Substitutions in an antibody Fv against the RsbRD N-terminal domain

The most distinctive residue of the site was an arginine on a target helix, reached by both chains of the antibody and preceded by a short loop containing proline and glycine. The target was the RsbT co-antagonist protein RsbRD N-terminal domain-containing protein from Chlorobiaceae.

Target sequence: MSKTWERVIQENRKDILQRWHERGLGLFAEKMSAGTPVGEALADGMGMILDGFGDGGETCREGVNRLARILAVHPFRPSRSMSLFRELQTILFESASPGADRELCRERIEQITFDAFDSFMEHRELIYKLKVEESRSQMHMLLRRAGT

Starting Fv: VH: EVQLQESGPSLVKPSQTLSLTCSVTGDSITRKAWSWIRKFPGNKLEYMGYIDYSGSTNYHPSLKSRISITRDTSKNQHYLQLSSVTTEDTATYYCANNNLTYWGEGTLVTVSA VL: DIVLTQSPATLSVTPGDSVSLSCRASQSVSYDLHWYQQKSHESPRLLIKYASELHSGIPSRFSGSGSGTDFTLSINSVETEDFGMYFCQQMYTPNVTFGGGTKLEIK

The predicted pose of the binder on its target:
């Protein structure tokens, strides 16, 4: 009987996380160190996704949201940000033995990617709204000063 | 880049144990599963089994009584042993990774008296 | 064991022809079906993984299709270096199996 994805991840968690974390750090134009606040936040979110991979519970959803927030505040193309989850699939396939349920893994990665896209867009929309509101506030201040 | 190379005797007598070594460079054998495959005369491929990243093994049912796959992580090598060989075990033996994306060059082993 | 039946056993073609090779599984392997090329005195070379994904470095004239039990490898405009053996392989179960092969030879 083939090992479940939860067991594959559990038994090789450190290596899978390290390899996936390196991919995430590679998104940054200048090399991002694993020990920076951003690097540690990526690893924390990635760890949560791995720990909740099999059933997509609250731990996995929180990890997805944390990654999406980090990706959304940086000037990455959405497609490049979402490709990070395809990198996880590649890493998992390389770690698994013959007979692993690869279709189940694909389905899980696809769902995680869609959830990440939704959360990513929510975070980018919020950032934009805050920037627009700040600009409007500054303009109102300037117009009131000029009226006086 | 991952590279694999088989080594061992090319001639084995019937009833003896066939022993082969797979040397891996460019990756640690503790990160992936590693497989043995053989190709018989007549172009028939047979998957023999694997050893995974934890040291657990799985063998083809027809070989389970005669096969052993082991590893030495300090040398980054894994090994195939096939006991009680007959002339029907004459084949080219390959080592490969779990996804069968990287293959060794293969080594022909002939079983004859 | 899952039996993979490849047809035809031999396919004779002229360079420039387009060809299709069939692999039929005795039971569903979902998308866990892969295609290899093996030339004389060489190791198997992965062409297509997971039914339809072109492996890195493989020319785009190779493509794969199918799912479940019926799979096809297509070569658009065969080149002289394409002649050799082609094998399908499944790892849907821990007992990995290969097809019997199709020999692609010059007409």
């Amino acid at each position: 009987m083939s090992k479940t994805w939860e067991r594959v991840i559990q038994e090789n968690r450190k290596d899978i996380l390290q390899r996936w974390h390196e991919r995430g750090l590679g998104l940054f134009a200048e090399k991002m160190s694993a020990g920076t606040p951003v690097g540690e936040a990526l690893a924390d979110g990635m760890g949560m996704i791995l720990d909740g991979f099999g059933d997509g519970g609250e731990t996995c959803r929180e990890g997805v949201n944390r990654l999406a927030r980090i990706l959304a505040v940086h000037p990455f193309r959405p497609s490049r940000s979402m490709s990070l989850f395809r990198e996880l699939q590649t890493i998992l396939f390389e770690s698994a033995s013959p007979g692993a349920d690869r279709e189940l893994c694909r389905e899980r990665i696809e769902q995680i990617t869609f959830d990440a896209f939704d959360s990513f867009m929510e975070h980018r929309e919020l950032i934009y709204k805050l920037k627009v509101e700040e600009s409007r506030s500054q303009m109102h201040m300037l117009l009131r000063r000029a009226g006086t | 880049e991952v590279q694999l190379q088989e080594s061992g005797p090319s001639l084995v007598k019937p009833s003896q144990t066939l022993s082969l070594t797979c040397s891996v460079t460019g990756d640690s054998i503790t990160r992936k599963a590693w497989s043995w495959i053989r190709k018989f005369p007549g172009n028939k491929l047979e998957y023999m089994g694997y050893i995974d990243y934890s040291g657990s093994t799985n063998y083809h049912p027809s070989l389970k009584s005669r096969i052993s796959i082991t590893r030495d992580t300090s040398k980054n090598q894994h090994y195939l042993q096939l006991s009680s060989v007959t002339t029907e075990d004459t084949a080219t033996y390959y080592c490969a990774n779990n996804n069968l994306t990287y293959w060794g060059e293969g080594t022909l082993v002939t079983v004859s008296a | 064991d899952i039996v993979l039946t490849q047809s035809p056993a031999t396919l004779s073609v002229t360079p420039g022809d387009s060809v299709s090779l069939s692999c039929r599984a005795s039971q569903s392997v979902s998308y866990d079906l892969h295609w290899y090329q093996q030339k004389s005195h060489e190791s198997p070379r992965l062409l297509i993984k997971y039914a339809s994904e072109l492996h890195s470095g493989i020319p785009s004239r190779f493509s794969g299709s199918g799912s479940g039990t019926d799979f096809t490898l297509s070569i658009n405009s065969v080149e002289t270096e394409d002649f050799g053996m082609y094998f399908c392989q499944q790892m849907y179960t821990p007992n990995v199996t290969f097809g019997g092969g199709t020999k692609l030879e010059i007409k």

All structures and binding effects here were computed, not measured, and may be mistaken. HC and LC mark the binder's heavy and light chains, and numbering runs sequentially along each chain rather than by an antibody scheme. Each design was compared with the baseline, meaning the best design so far, initially the starting Fv.

1. The first design changed HC Asn98 to Lys and LC Tyr92 to Phe. The asparagine, in CDR-H3, had hydrogen-bonded to the backbone of target Phe93, Glu94 and Ala96, while the tyrosine, in CDR-L3, had grazed target Gly99. In the prediction, the variant seemed to bind far less strongly than the baseline. It could not be placed reliably. A long lysine probably could not reproduce the short amide's backbone bonds, although neither substitution was tested alone.

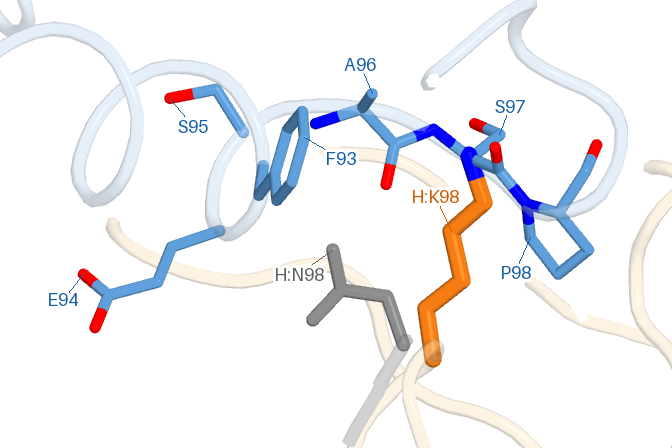
HC Asn98 (gray) to Lys (orange), overlaid on the baseline pose, with target Phe93 through Pro98 in blue. Only one of the repeated predictions is pictured each time, with dashes for its possible hydrogen bonds; the description keeps to bonds found in a majority of the models.

2. LC Ser30 to Leu altered a CDR-L1 residue that had lightly touched target Glu103. What it did, basically, was reduce predicted binding sharply. The resulting pose was uncertain, but a bulky nonpolar group plausibly suited the neighboring carboxylate less well than a small hydroxyl.

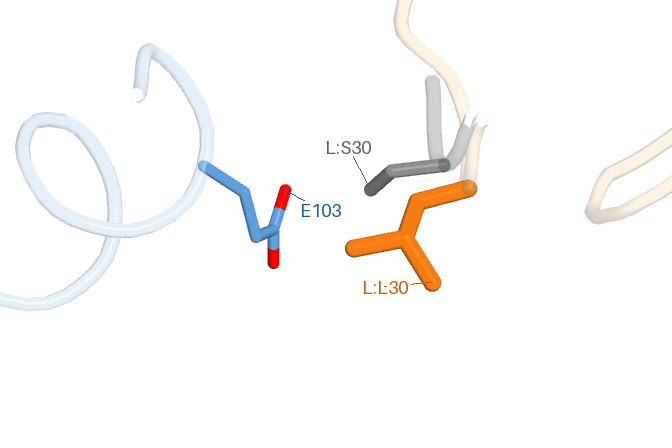
LC Ser30 to Leu, overlaid on the baseline pose, with target Glu103.

3. HC Tyr50 to Asn came with LC Tyr92 to His. The former tyrosine, in CDR-H2, had rested against target Ser97 and Pro98, and the latter had brushed target Gly99. Per the model, the pair probably lowered affinity. No dependable structure emerged. Aromatic rings pack well against proline, so losing one may have mattered, but either substitution could have been responsible.

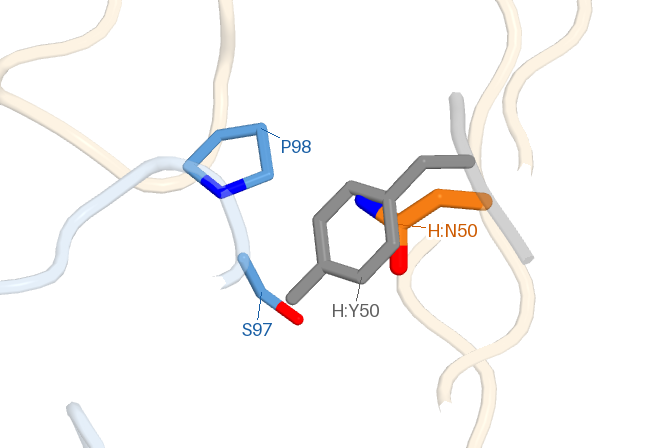
HC Tyr50 to Asn, with target Ser97 and Pro98.

4. LC Val96 to Ile lengthened a CDR-L3 side chain that had sat against target Pro98. As for predicted binding, the design ended up far worse than the baseline. Its contacts could not be established, so tight space around the proline remained only a possible explanation.

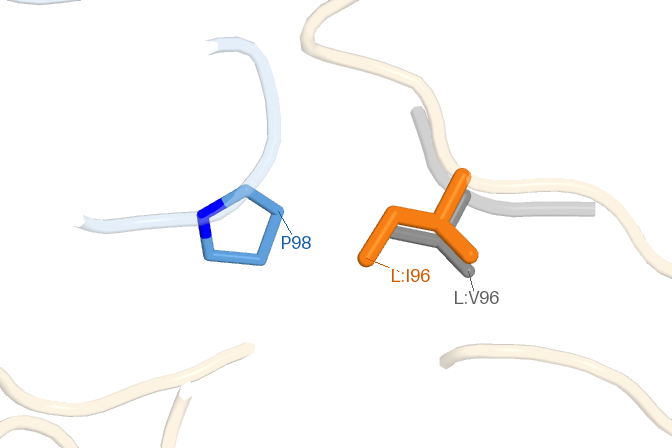
LC Val96 to Ile, overlaid on the baseline pose, with target Pro98.

5. LC Pro94 to Phe replaced a CDR-L3 residue that had lain against target Gly99. Grafting it onto the baseline greatly loosened the modelled grip on the target. The binder had no well-defined placement. Glycine allows a close approach, which a large ring may have prevented, and the proline may also have held the binder's loop in shape.

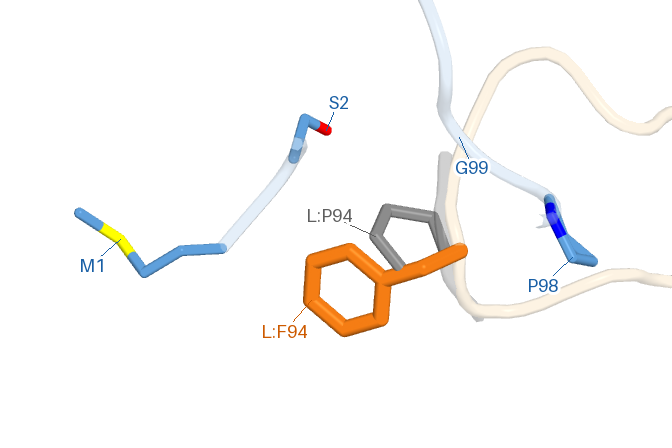
LC Pro94 to Phe, with target Met1, Ser2, Pro98 and Gly99.

6. LC Glu53 to Tyr exchanged a CDR-L2 residue that had formed salt bridges with target Arg86 and Arg106. The predicted effect on binding was strongly detrimental. The new contacts were uncertain, but a neutral ring presumably could not replace the attraction of an acid to those arginines.

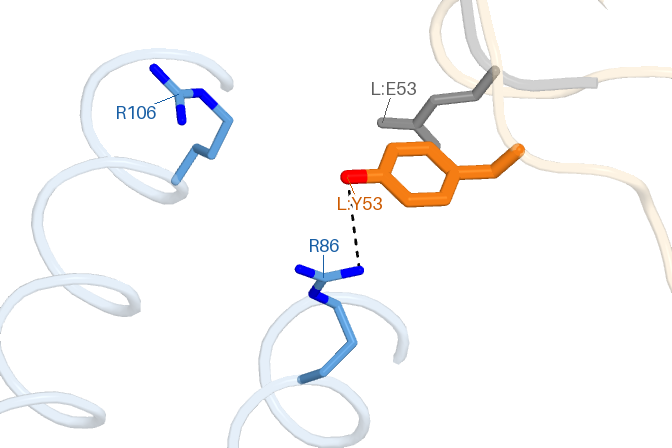
LC Glu53 to Tyr, with target Arg86 and Arg106.

7. Next came HC Tyr53 to Phe, in CDR-H2. The tyrosine had packed against target Glu11 and Asn12 and hydrogen-bonded to the glutamate. As modelled, the variant seemed to bind less strongly than the baseline. Although its pose was unreliable, the only chemical difference was a hydroxyl, suggesting that this polar patch favored a hydrogen-bonding partner.

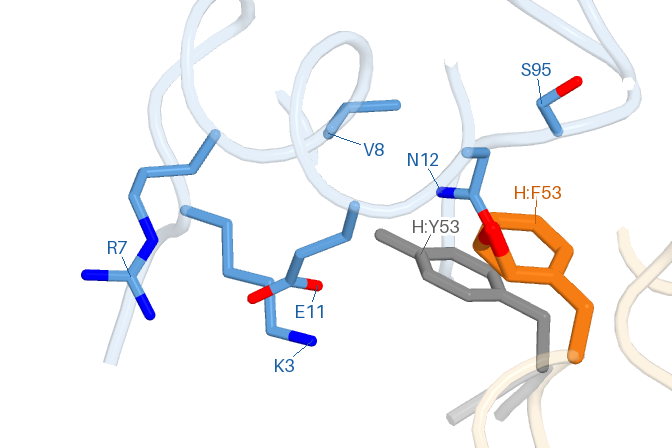
HC Tyr53 to Phe, with target residues including Glu11 and Asn12.

8. HC Tyr53 to Arg was combined with LC Val96 to Gln. The tyrosine had met target Glu11 and Asn12, and the valine target Pro98. What the pair did was cut predicted binding steeply. No trustworthy pose resulted. Losing the ring or placing a longer, polar side chain by the proline could each have been costly.

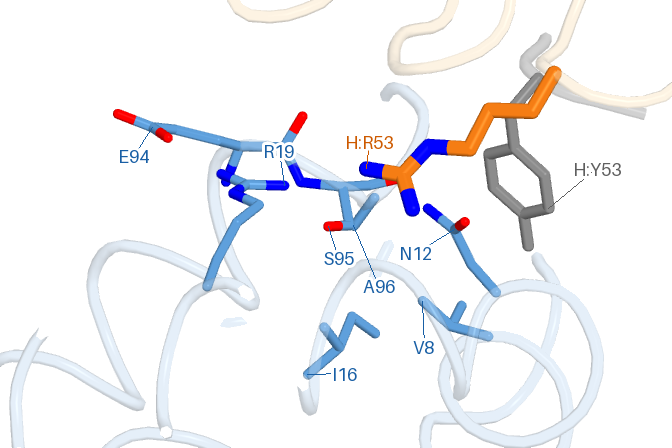
HC Tyr53 to Arg, overlaid on the baseline pose, with target residues including Asn12, Arg19 and Glu94.

9. LC Tyr92 to Leu changed only the residue that had skimmed target Gly99. According to the model, it probably lowered affinity. The new arrangement was unresolved, and so faint an original contact did not explain the loss. Perhaps the tyrosine supported CDR-L3 itself.

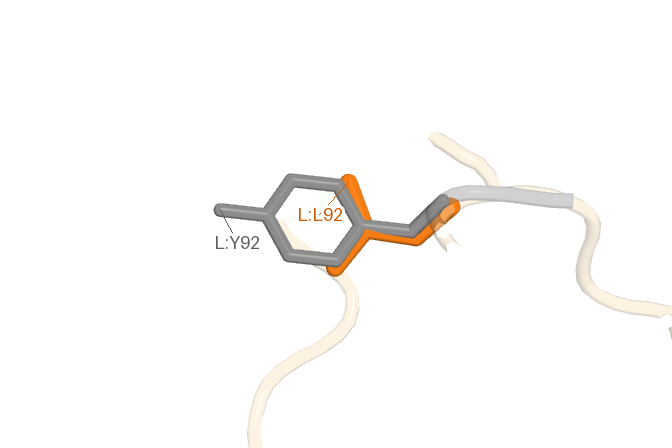
LC Tyr92 to Leu, with no target residue near enough to draw.

10. LC Tyr50 to Ala shortened a CDR-L2 residue that had packed against target Phe93 and Arg102, the central arginine, and hydrogen-bonded to the latter. As for this substitution, the binder ended up with weaker predicted binding. Its placement was doubtful, but a methyl group likely replaced neither the ring's surface nor the hydrogen bond.

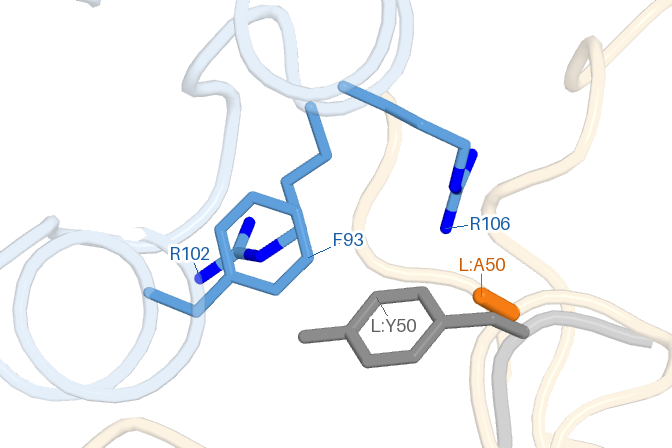
LC Tyr50 to Ala, with target Phe93, Arg102 and Arg106.

11. HC Lys32 to Arg accompanied LC Asp32 to Glu. The lysine, in CDR-H1, had sat near the similarly charged target Arg19, and the aspartate, in CDR-L1, had made a salt bridge with target Arg102. Grafting both onto the baseline loosened its computed grip considerably. The model settled on no convincing pose. Both charges were conserved, so size or geometry probably mattered at one or both positions.

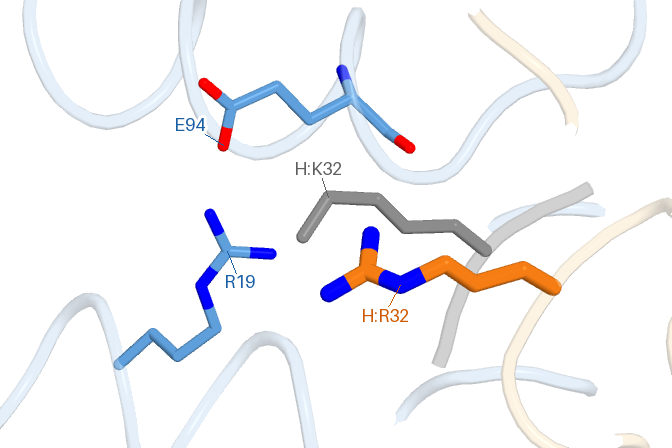
HC Lys32 to Arg, with target Arg19 and Glu94.

12. HC Tyr53 to His was paired with LC Tyr31 to Arg. The former tyrosine had engaged target Glu11 and Asn12, and the latter, in CDR-L1, had leaned on target Glu103. The effect on predicted binding was strongly favorable, and both substitutions entered the baseline. The histidine kept the packing and hydrogen-bonded to both Glu11 and Asn12. The arginine formed a salt bridge with Glu103 and lay against target Arg106 despite their like charges. Better polar pairing probably explained the gain, though the credit could not be divided.

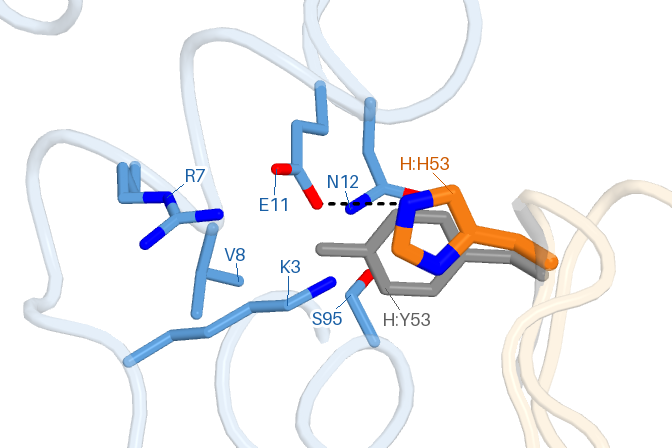
HC Tyr53 to His, with target residues including Glu11 and Asn12.

13. LC Met91 to Trp and LC Thr93 to Asn both fell in CDR-L3. The methionine had packed against target Pro98 and shared a main-chain hydrogen bond with target Gly99, while the threonine had only grazed those residues. The variant seemed, in the prediction, to bind far less strongly than the new baseline. It could not be positioned with confidence. Tryptophan may have crowded the target loop, but the asparagine could also have contributed.

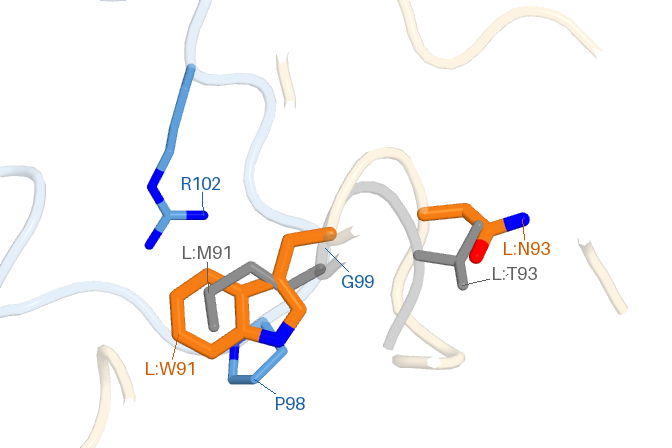
LC Met91 to Trp and LC Thr93 to Asn, overlaid on the baseline pose, with target Pro98, Gly99 and Arg102.

14. LC Arg31 to Asn replaced the residue that had paired with target Glu103 and rested against target Arg106. What this did, basically, was reduce modelled binding greatly. The shorter, neutral asparagine scarcely reached either residue, which suggested that the arginine's charge and length mattered in this baseline.

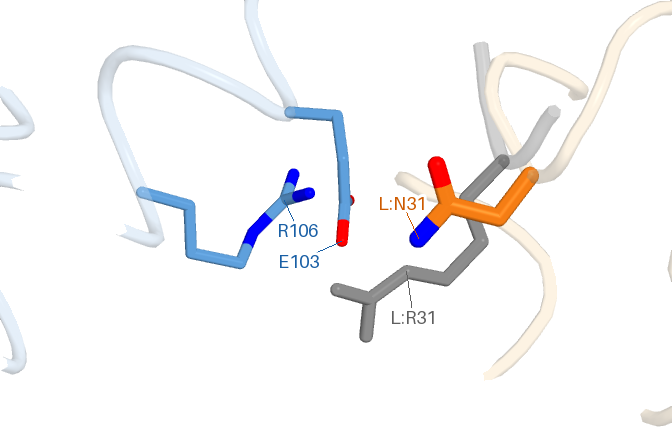
LC Arg31 to Asn, with target Glu103 and Arg106.

15. HC Arg31 to Ser changed a CDR-H1 residue that, in the baseline, had packed against target Asp15 and formed a salt bridge with it. Per the model, affinity probably stayed about the same, and the baseline kept its arginine. Serine still touched Asp15 without the charge pairing. That bridge may have been worth little, as is common where water competes for the charges.

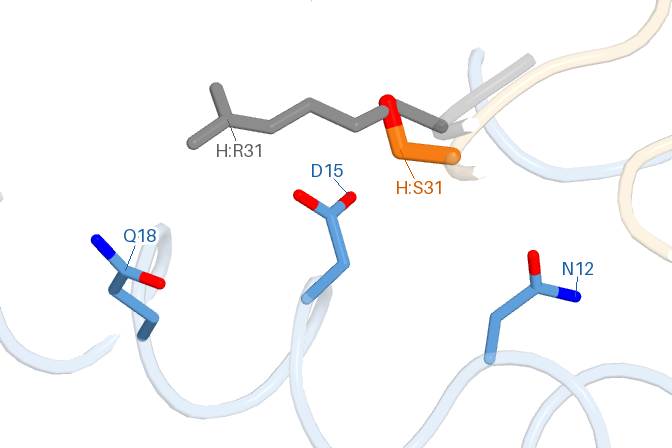
HC Arg31 to Ser, with target Asn12, Asp15 and Gln18.

16. LC Met91 to Asp revisited the residue that had contacted target Pro98 and the backbone of target Gly99. As for this design, it ended up with far better predicted binding and became the baseline. Aspartate kept those contacts and added a salt bridge and a backbone hydrogen bond to target Arg102, against which LC Asp32 now also packed. A small acid probably complemented the arginine without crowding the loop.

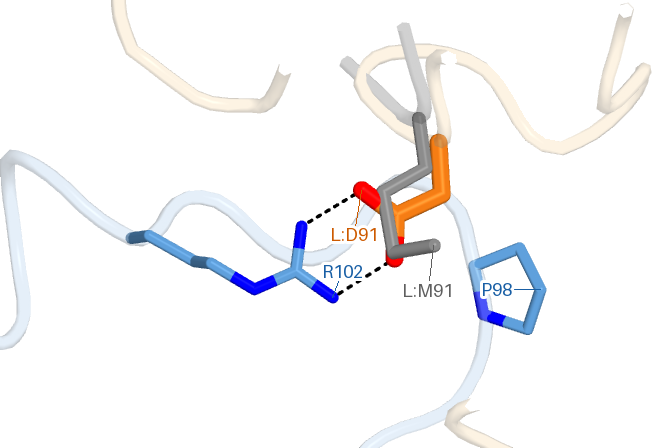
LC Met91 to Asp, with target Pro98 and Arg102.

The best design overall was design 16, carrying HC Tyr53 to His, LC Tyr31 to Arg and LC Met91 to Asp. It was predicted to bind far better than the starting Fv, with a confidently modelled interface.

Final Fv: VH: EVQLQESGPSLVKPSQTLSLTCSVTGDSITRKAWSWIRKFPGNKLEYMGYIDHSGSTNYHPSLKSRISITRDTSKNQHYLQLSSVTTEDTATYYCANNNLTYWGEGTLVTVSA VL: DIVLTQSPATLSVTPGDSVSLSCRASQSVSRDLHWYQQKSHESPRLLIKYASELHSGIPSRFSGSGSGTDFTLSINSVETEDFGMYFCQQDYTPNVTFGGGTKLEIK

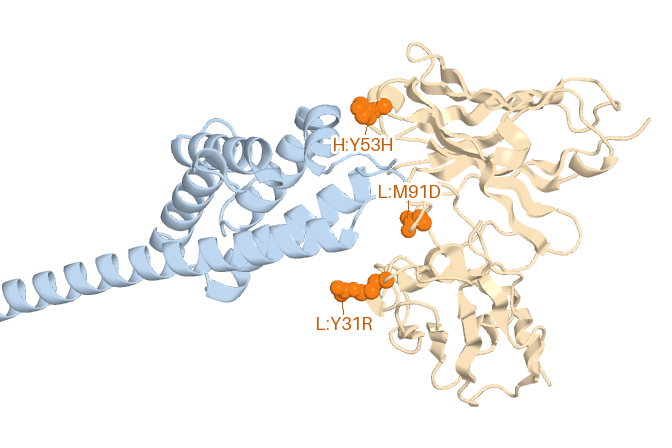
The whole final complex, with the target in pale blue, the binder in pale orange and the substituted side chains as orange spheres.

Taken together, the predictions favored surrounding target Arg102 with short acids at LC 32 and LC 91 and a tyrosine at LC 50. Next to it, target Glu103 was best served by a long, positive LC Arg31 and a small, polar LC Ser30, which hydrogen-bonded to it in the final model. Near target Glu11, a polar ring at HC 53 appeared preferable, although histidine was never tested alone and retained only its packing on Glu11 in the final model.

Around the target loop bearing Pro98 and Gly99, the predictions favored keeping the compact LC Pro94 and LC Val96, along with LC Tyr92. The ring of HC Tyr50 and the backbone-binding amide of HC Asn98 also looked worth keeping, though they, like LC Asp32, were changed only in pairs. LC Glu53 was preferred to tyrosine even though its salt bridges were absent from the final interface, whereas HC Arg31 tolerated serine. The changes to avoid, by these predictions, were added bulk against the target loop and the loss of polar partners for target Glu11, Arg102 and Glu103.